A binder for this site on a UspA domain-containing protein from Sutterellaceae has a mixed surface to deal with. Small hydrophobic side chains on a helix sit among lysine and arginine, with acidic loops nearby, so covering the nonpolar part also means accommodating charges of both signs.

Target sequence: MAGVKVLVTTDGSNLSDKAIDTAIDLTKQLGGELIGMTSVVGEAPTGGFEAEDAAVRDRLAAISRKAAEKGVPCEVVAEHADAIWKGVLACAVRHDVSFIVMASRGLGSIGSFLLGSETQKVLHQVDRPVLIVR

Starting nanobody (VHH): QGQLVESGGGLVQPGGSLRLSCADAGDNFRRHDMAWYRQAPGKERELVARIDVIGSTYYADFVKGRFTISRDNAKSTLYLQMNSLKPEDTAMYYCARIVQRGFRLYFPYWGQGTRVTVSA

Computed backbone of the complex, before any changes:
């Protein structure tokens, strides 16, 4: 039987890095596995992961490296969708995750909102626990 | 992986409607993108419509608003509502579960098909 799966999303921001650290620590304490993701607006490239932009690959490699340092099993994925929040939700469903960990705000945040627009949209549609990292 | 079983095909007059169903006997239906493809005699199988795990849809250009793909995760069933049918829609229609193979592109896992015939 597979253990608890924790999803963390990154957009490359410092706040999402904190979310990554939190997700790794949570996953370790639960004895589960981590799914690290970044949401990419647009169609998936022909040729799979190796055809992803370097920035996308680097963001995912950073998650994988941090998880390995802490001995946390981790899989990383670029989730392509027509909106960032849709990618997060699709990834959560596709991997049957128990928890989603995400930053309160991301690169797409506007103004002084407590929660960024993509985070708000995830929370509006989500059917599982979300840990918001400030 | 469970089998995919299509139903709902048949003979219909131009302008008519049909609703195709695809029952997924597997226990992971909700975790897969699903699609309908079709194959007319002497032609290659082509995508008709796709629906992802959160309900977002994509349609081939020839559909032009006439078909609607949907899914019912509680019943593990995929649907295709086909309206304003034309003779050129005559084909075998296949349900597909989209599966990942390693880090490669997603590939269809096919059902047996259900035949749609549109003729006067």

Every structure and binding outcome here is a computational prediction, not a measurement. Numbering is sequential along each chain, not by an antibody scheme.

At the start, the binder's CDR1 loop meets the end of the target helix through Arg31 and Asp33, while Val53 and Ile54 in CDR2 lie along its side. Each variant is made from the incumbent, the best design so far, and compared with it.

### Variant 1: positions 31 and 54

The mutations are Arg31 to Ile and Ile54 to Asp. Arg31 hydrogen-bonds to the backbone of target Arg94 and rests on target Asp96, near the like charge of target Lys5. Ile54 covers target Lys86, Leu89 and Ala90.

The variant ranks far worse, with no reliable pose. Losing a hydrogen bond donor and putting a charge against nonpolar surface are both plausible causes.

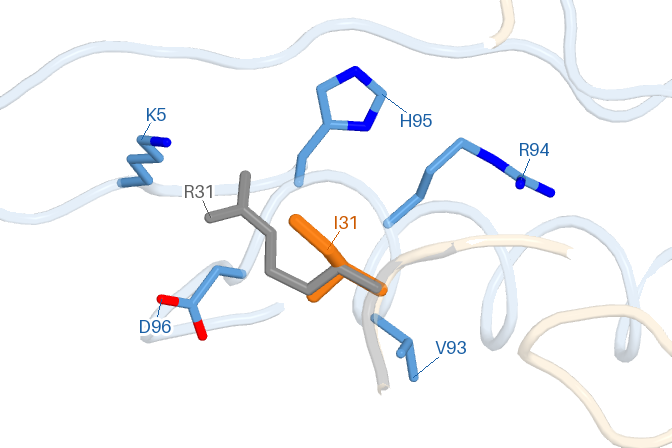
Arg31 to Ile laid onto the earlier pose, with the old side chain gray, the new one orange and target residues, including Arg94 and Asp96, blue. Here and below, any dashes link polar atoms that lie close in one sampled model; the discussion ignores those that don't recur across predictions.

### Variant 2: positions 53 and 54

Val53 to Ile adds a carbon against target Ala90 and Val93, while Ile54 to Val removes one beside target Lys86, Leu89 and Ala90.

By the model, this pair is far less likely to bind, and its placement is uncertain. Both residues remain hydrophobic, which suggests that shape matters at one or both positions.

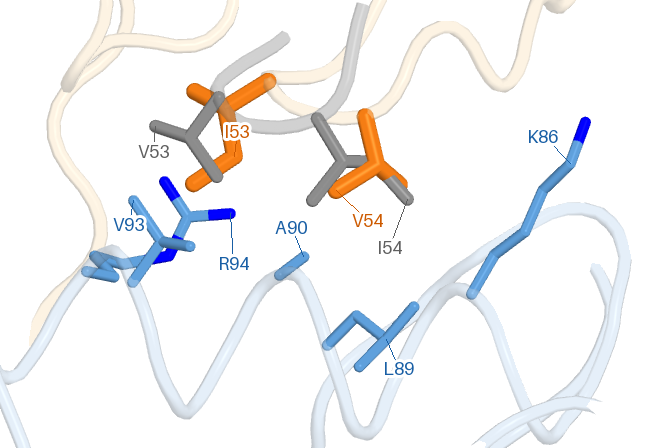
Val53 to Ile and Ile54 to Val beside target Leu89, Ala90 and Val93.

### Variant 3: positions 31 and 105

Arg31 to His replaces the residue touching target Arg94 and Asp96. Leu105 to Thr alters a CDR3 residue with no consistent target contact.

The ranking is essentially unchanged, and the incumbent stays. In a shifted pose, His31 hydrogen-bonds to the backbone of target Val93 and still rests on target Asp96, so histidine may do much of arginine's job.

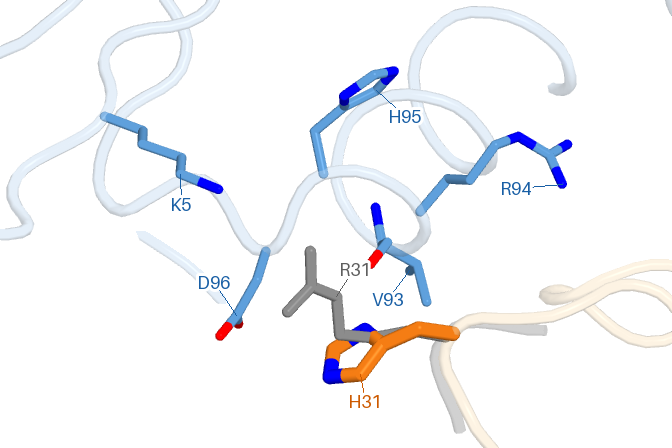
Arg31 to His near target Val93, Arg94 and Asp96.

### Variant 4: position 54

Ile54 to Leu moves the branch point of the side chain lying on target Lys86, Leu89 and Ala90.

This is computed to be about neutral and is not kept. Leucine touches the same residues, the pose shifts, and binder Phe103 reaches target Val76. An aliphatic side chain of equal size appears to be an adequate substitute.

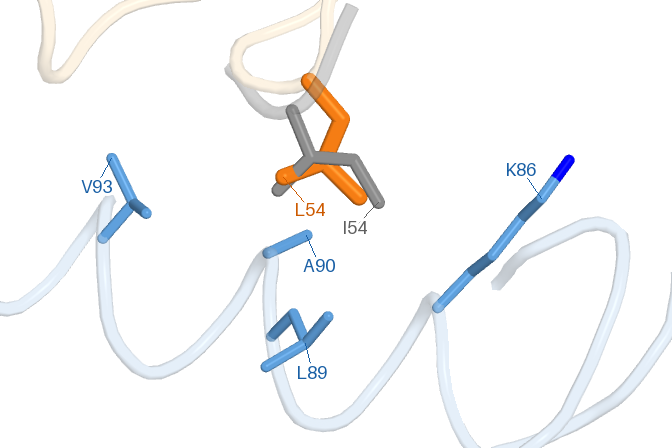
Ile54 to Leu against target Lys86, Leu89 and Ala90.

### Variant 5: positions 30 and 31

Arg30 to Phe comes with Arg31 to Gly. Arg30 only grazes target Val93, whereas Arg31 engages target Arg94 and Asp96.

The modelled interface deteriorates sharply, leaving no dependable pose. Glycine has no side chain to replace those contacts and may loosen CDR1, though the phenylalanine could also contribute.

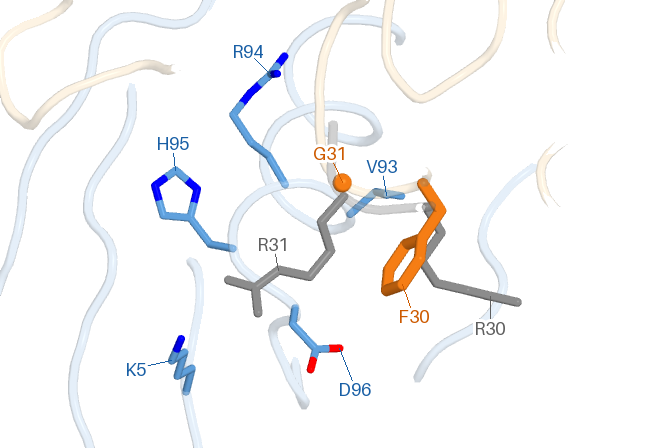
Arg30 to Phe and Arg31 to Gly near target Val93, Arg94 and Asp96.

### Variant 6: position 31

Arg31 to Ala, on its own, trims away the group that sits near target Lys5 and bonds to the backbone of target Arg94.

The result ranks worse, and the model cannot place it with confidence. Arginine's contacts apparently outweigh any repulsion from the target lysine.

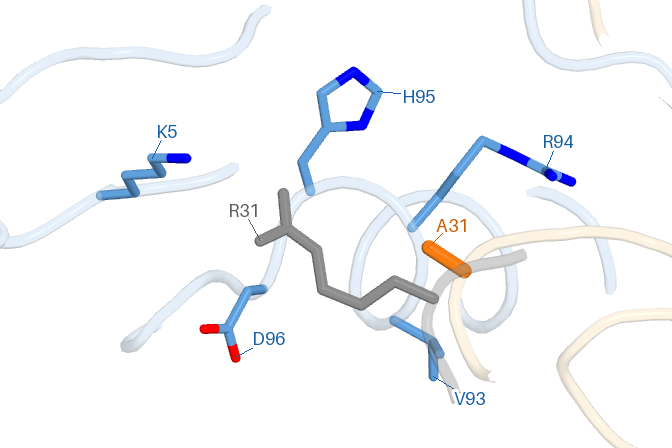
Arg31 to Ala with target Lys5, Arg94 and Asp96.

### Variant 7: positions 52 and 54

Here Asp52 to Gly is paired with Ile54 to Val. Asp52 has no lasting target contact, while Ile54 sits on target Lys86, Leu89 and Ala90.

The combination is computed to be strongly unfavorable and yields no trustworthy pose. Valine at 54, shared with variant 2, may be too short, but neither variant isolates it. Glycine could also disturb the shape of CDR2.

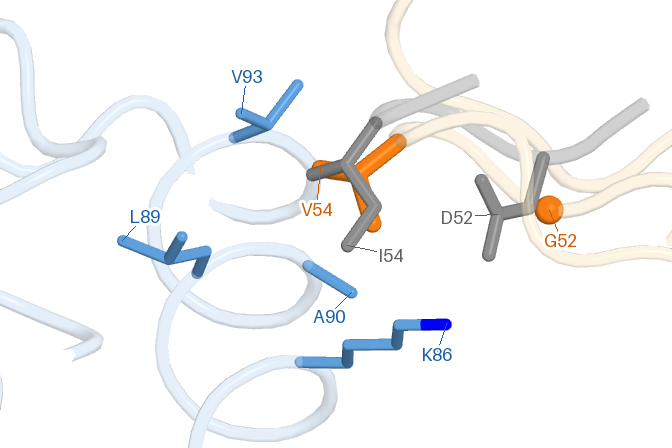
Asp52 to Gly and Ile54 to Val near target Lys86, Leu89 and Ala90.

### Variant 8: position 105

Leu105 to Phe puts an aromatic ring where leucine makes no regular contact with the target.

By the model, binding is about as likely as before, so the start remains the incumbent. The ring finds no steady partner either, which probably explains why exchanging these bulky residues matters little.

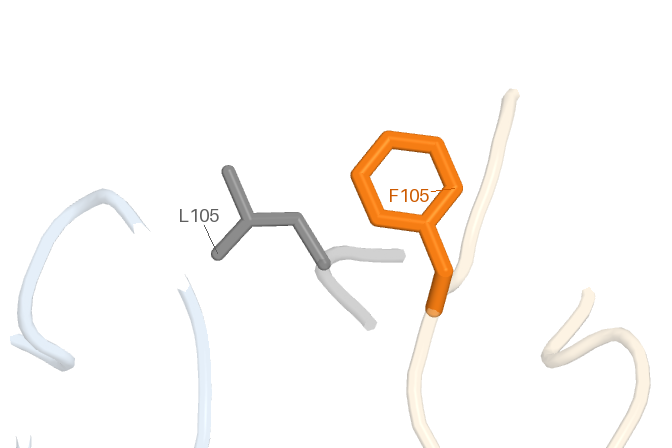
Leu105 to Phe, with the old binder laid onto the new pose and no target residue close enough to draw.

### Variant 9: positions 58 and 104

Tyr58 to Arg in CDR2 accompanies Arg104 to Ala in CDR3. Neither original residue touches the target consistently.

The modelled interface improves, and both mutations enter the incumbent. Arg58 forms a salt bridge with target Glu43, and Ala104 brushes target Gly48 and Phe49. Binder Arg31 also gains packing on target Arg94, as does binder Phe103 on target Val76. The new charge pair is an appealing explanation, but removing a bulky charge from CDR3 may help too.

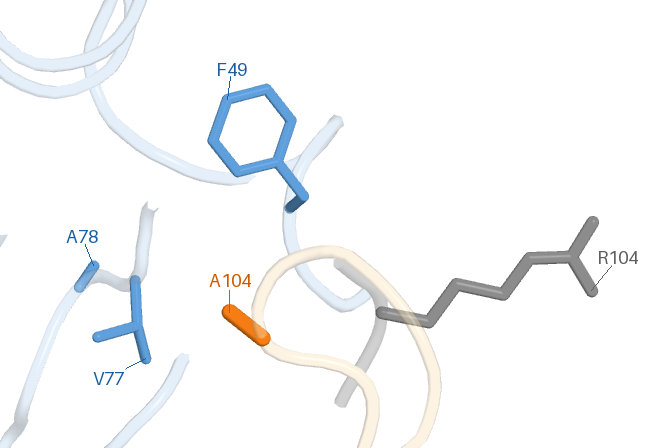
Arg104 to Ala near target Phe49, Val77 and Ala78, with the old binder laid onto the new pose.

### Variant 10: positions 53 and 102

Val53 to Asp and Gly102 to Arg each introduce a charge. Val53 now lies against target Ala90, Val93 and Arg94, and Gly102 just reaches target Glu75.

This variant is far less likely to bind, by the model, and has no credible pose. Stripping water from a carboxylate on a largely nonpolar patch is probably costly, even with an arginine nearby. CDR3 may also need its glycine.

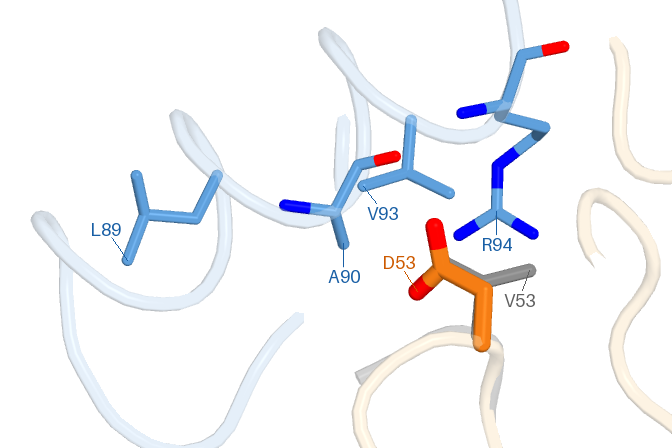
Val53 to Asp laid onto the earlier pose, beside target Ala90, Val93 and Arg94.

### Variant 11: positions 30 and 104

Arg30 to Leu and Ala104 to Gln alter two marginal contacts, the first with target Val93 and the second with target Gly48 and Phe49.

The variant ranks about level with the incumbent and is not carried forward. Leu30 still only skims target Val93. Gln104 lies against target Phe49 and Val77 and hydrogen-bonds to the backbone of target Ala78, while binder Arg31 loses its packing on target Arg94. The gains and losses may cancel.

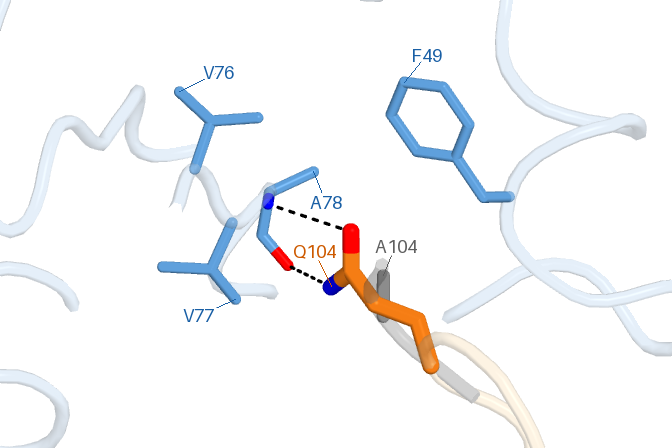
Ala104 to Gln beside target Phe49, Val77 and Ala78.

### Variant 12: position 58

Arg58 to Asn puts a shorter, neutral side chain in place of the salt-bridge partner of target Glu43.

The mutation is computed to be unfavorable. Asn58 holds no stable contact, and binder Arg31 stops packing against target Arg94. This single change supports a role for Arg58 itself, probably through its charge and reach.

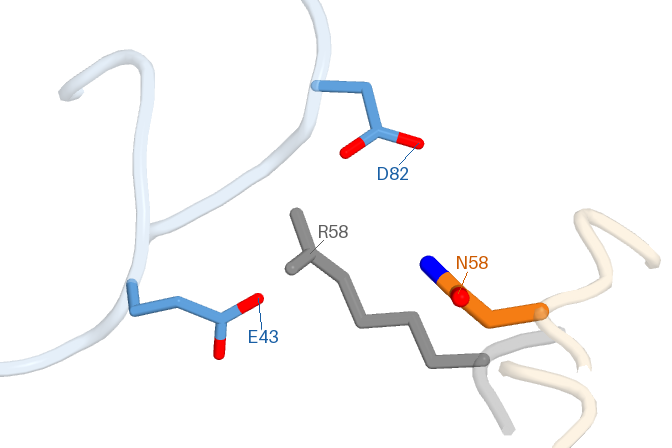
Arg58 to Asn with target Glu43 and Asp82.

### Variant 13: positions 31 and 33

Arg31 to Ser and Asp33 to Glu both concern target Arg94: Arg31 bonds to its backbone, and Asp33 forms a salt bridge with its side chain.

The ranking is far worse, and no convincing pose emerges. Serine may be too short for the hydrogen bond, and glutamate may carry the charge too far out. Their effects cannot be separated.

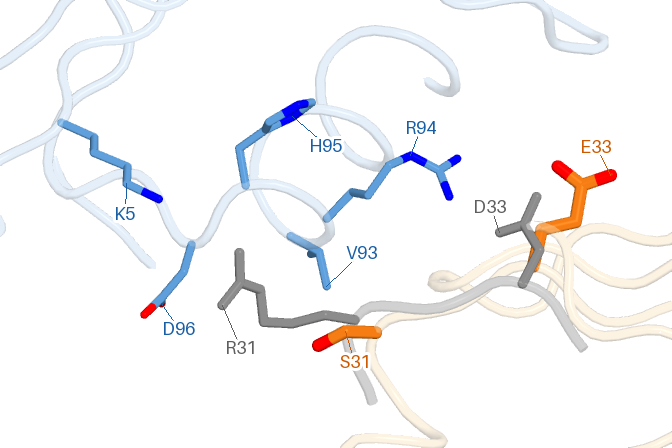
Arg31 to Ser and Asp33 to Glu around target Arg94 and Asp96.

### Variant 14: position 54

Ile54 to Met substitutes a flexible, unbranched chain for the one covering target Lys86, Leu89 and Ala90.

The modelled interface deteriorates. Methionine keeps target Leu89 and Ala90 but loses Lys86. Since leucine is tolerated, the patch seems to prefer a branched side chain of isoleucine's size.

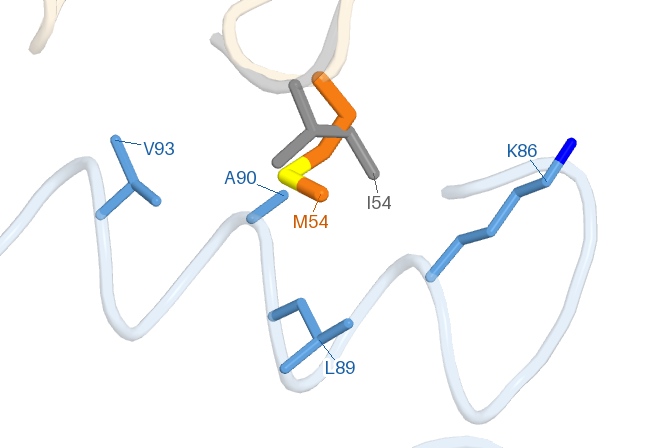
Ile54 to Met beside target Lys86, Leu89 and Ala90.

### Variant 15: positions 103 and 106

Phe103 to Lys and Tyr106 to Arg exchange two CDR3 aromatics for positive residues. Phe103 rests on target Phe49 and Val76, and Tyr106 lightly touches target Ala78.

The pair is computed to be favorable and joins the incumbent. Lys103 keeps the same packing partners, presumably through its hydrocarbon stem, while Arg106 sits near target Arg94, a like charge. These contacts do not explain the gain.

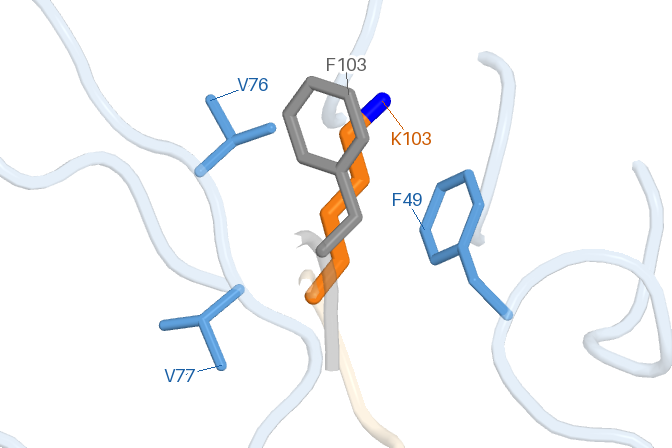
Phe103 to Lys near target Phe49 and Val76.

### Variant 16: positions 103 and 106

Lys103 to Tyr and Arg106 to Tyr make both positions aromatic again. Lys103 lies on target Phe49 and Val76, with Arg106 close to target Arg94.

This ranks worse. Tyr103 retains those packing partners, and Tyr106 has no persistent contact. The model again prefers the positive pair, although which member matters, and why, is unclear.

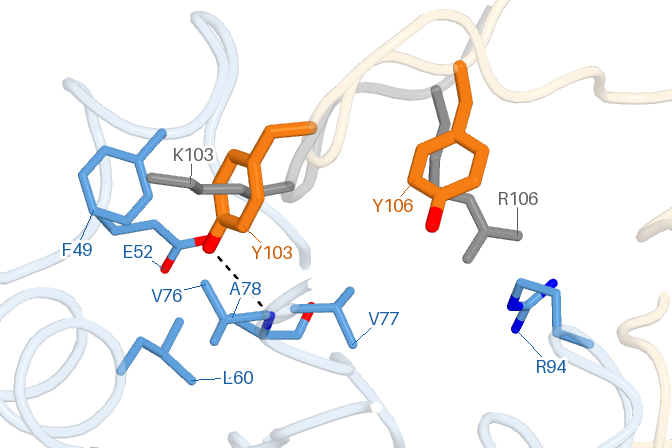
Lys103 to Tyr and Arg106 to Tyr with target Phe49, Val76, Ala78 and Arg94.

### Variant 17: position 105

Leu105 to Gly removes a side chain that has no steady partner on the target.

By the model, the variant is more likely to bind, and it becomes the incumbent. Gly105 grazes target Gly48, while binder Lys103 gives up target Val76 and gains a backbone-to-backbone hydrogen bond with target Phe49. Glycine's small size and flexibility probably let CDR3 settle in a way that leucine, threonine and phenylalanine do not.

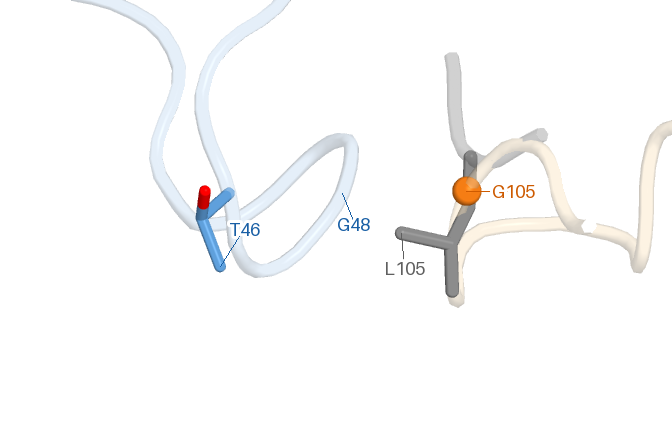
Leu105 to Gly near target Thr46 and Gly48.

### Variant 18: positions 53 and 104

Val53 to Tyr and Ala104 to Ile both add bulk. Val53 contacts target Ala90, Val93 and Arg94, and Ala104 skims target Gly47 and Gly48.

The modelled interface deteriorates severely, with no reliable placement, so neither mutation is kept. Tyrosine may be too large to fit against the helix, and isoleucine could crowd the target loop.

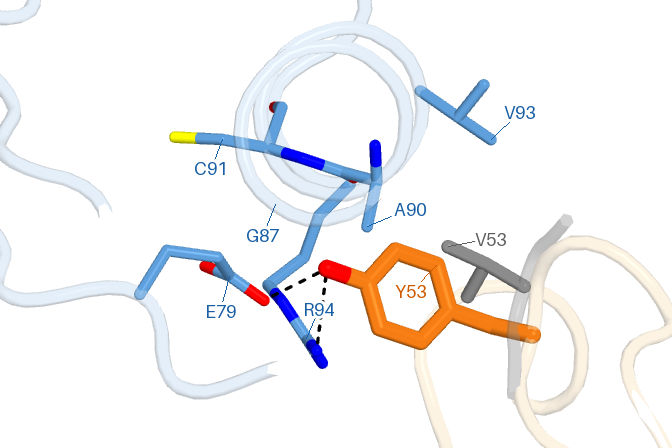
Val53 to Tyr among target Ala90, Val93 and Arg94.

### What this target wants from a binder

The best design is variant 17, which carries Tyr58 to Arg, Phe103 to Lys, Arg104 to Ala, Leu105 to Gly and Tyr106 to Arg. It ranks far better than the start, and its interface is predicted with moderate confidence.

Final sequence: QGQLVESGGGLVQPGGSLRLSCADAGDNFRRHDMAWYRQAPGKERELVARIDVIGSTRYADFVKGRFTISRDNAKSTLYLQMNSLKPEDTAMYYCARIVQRGKAGRFPYWGQGTRVTVSA

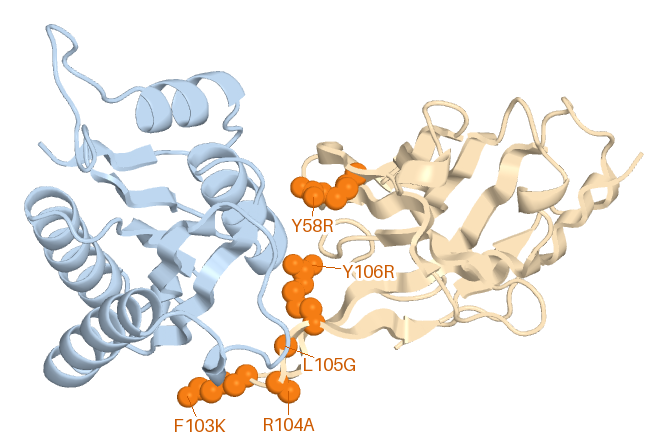
The final complex, with the target pale blue, the binder pale orange and side chains that differ from the start as orange spheres.

On the target helix, the predictions favor closely fitted aliphatic residues: binder Val53 over target Ala90, Val93 and Arg94, and isoleucine or leucine at 54 over target Lys86, Leu89 and Ala90. At the helix end, they favor a side chain at binder position 31 that can hydrogen-bond to the target backbone, arginine or possibly histidine, with binder Asp33 paired to target Arg94.

The target's acidic loops are met by long positive side chains. Binder Arg58, which bridges target Glu43 and Asp82 in the final model, has the most direct support. That model also pairs binder Arg50 with target Glu43 and binder Arg30 with target Asp96. In CDR3, the predictions favor glycine at 105, with the Lys103 backbone bonded to target Phe49. Lys103 and Arg106 are supported only as a pair, and position 104 appears to accept alanine or glutamine.

The predictions argue against alanine at binder position 31, methionine at 54 and asparagine at 58. Acidic residues at 53 or 54, extra bulk at 53, valine at 54 and glutamate at 33 also look risky, though each appears only alongside another mutation.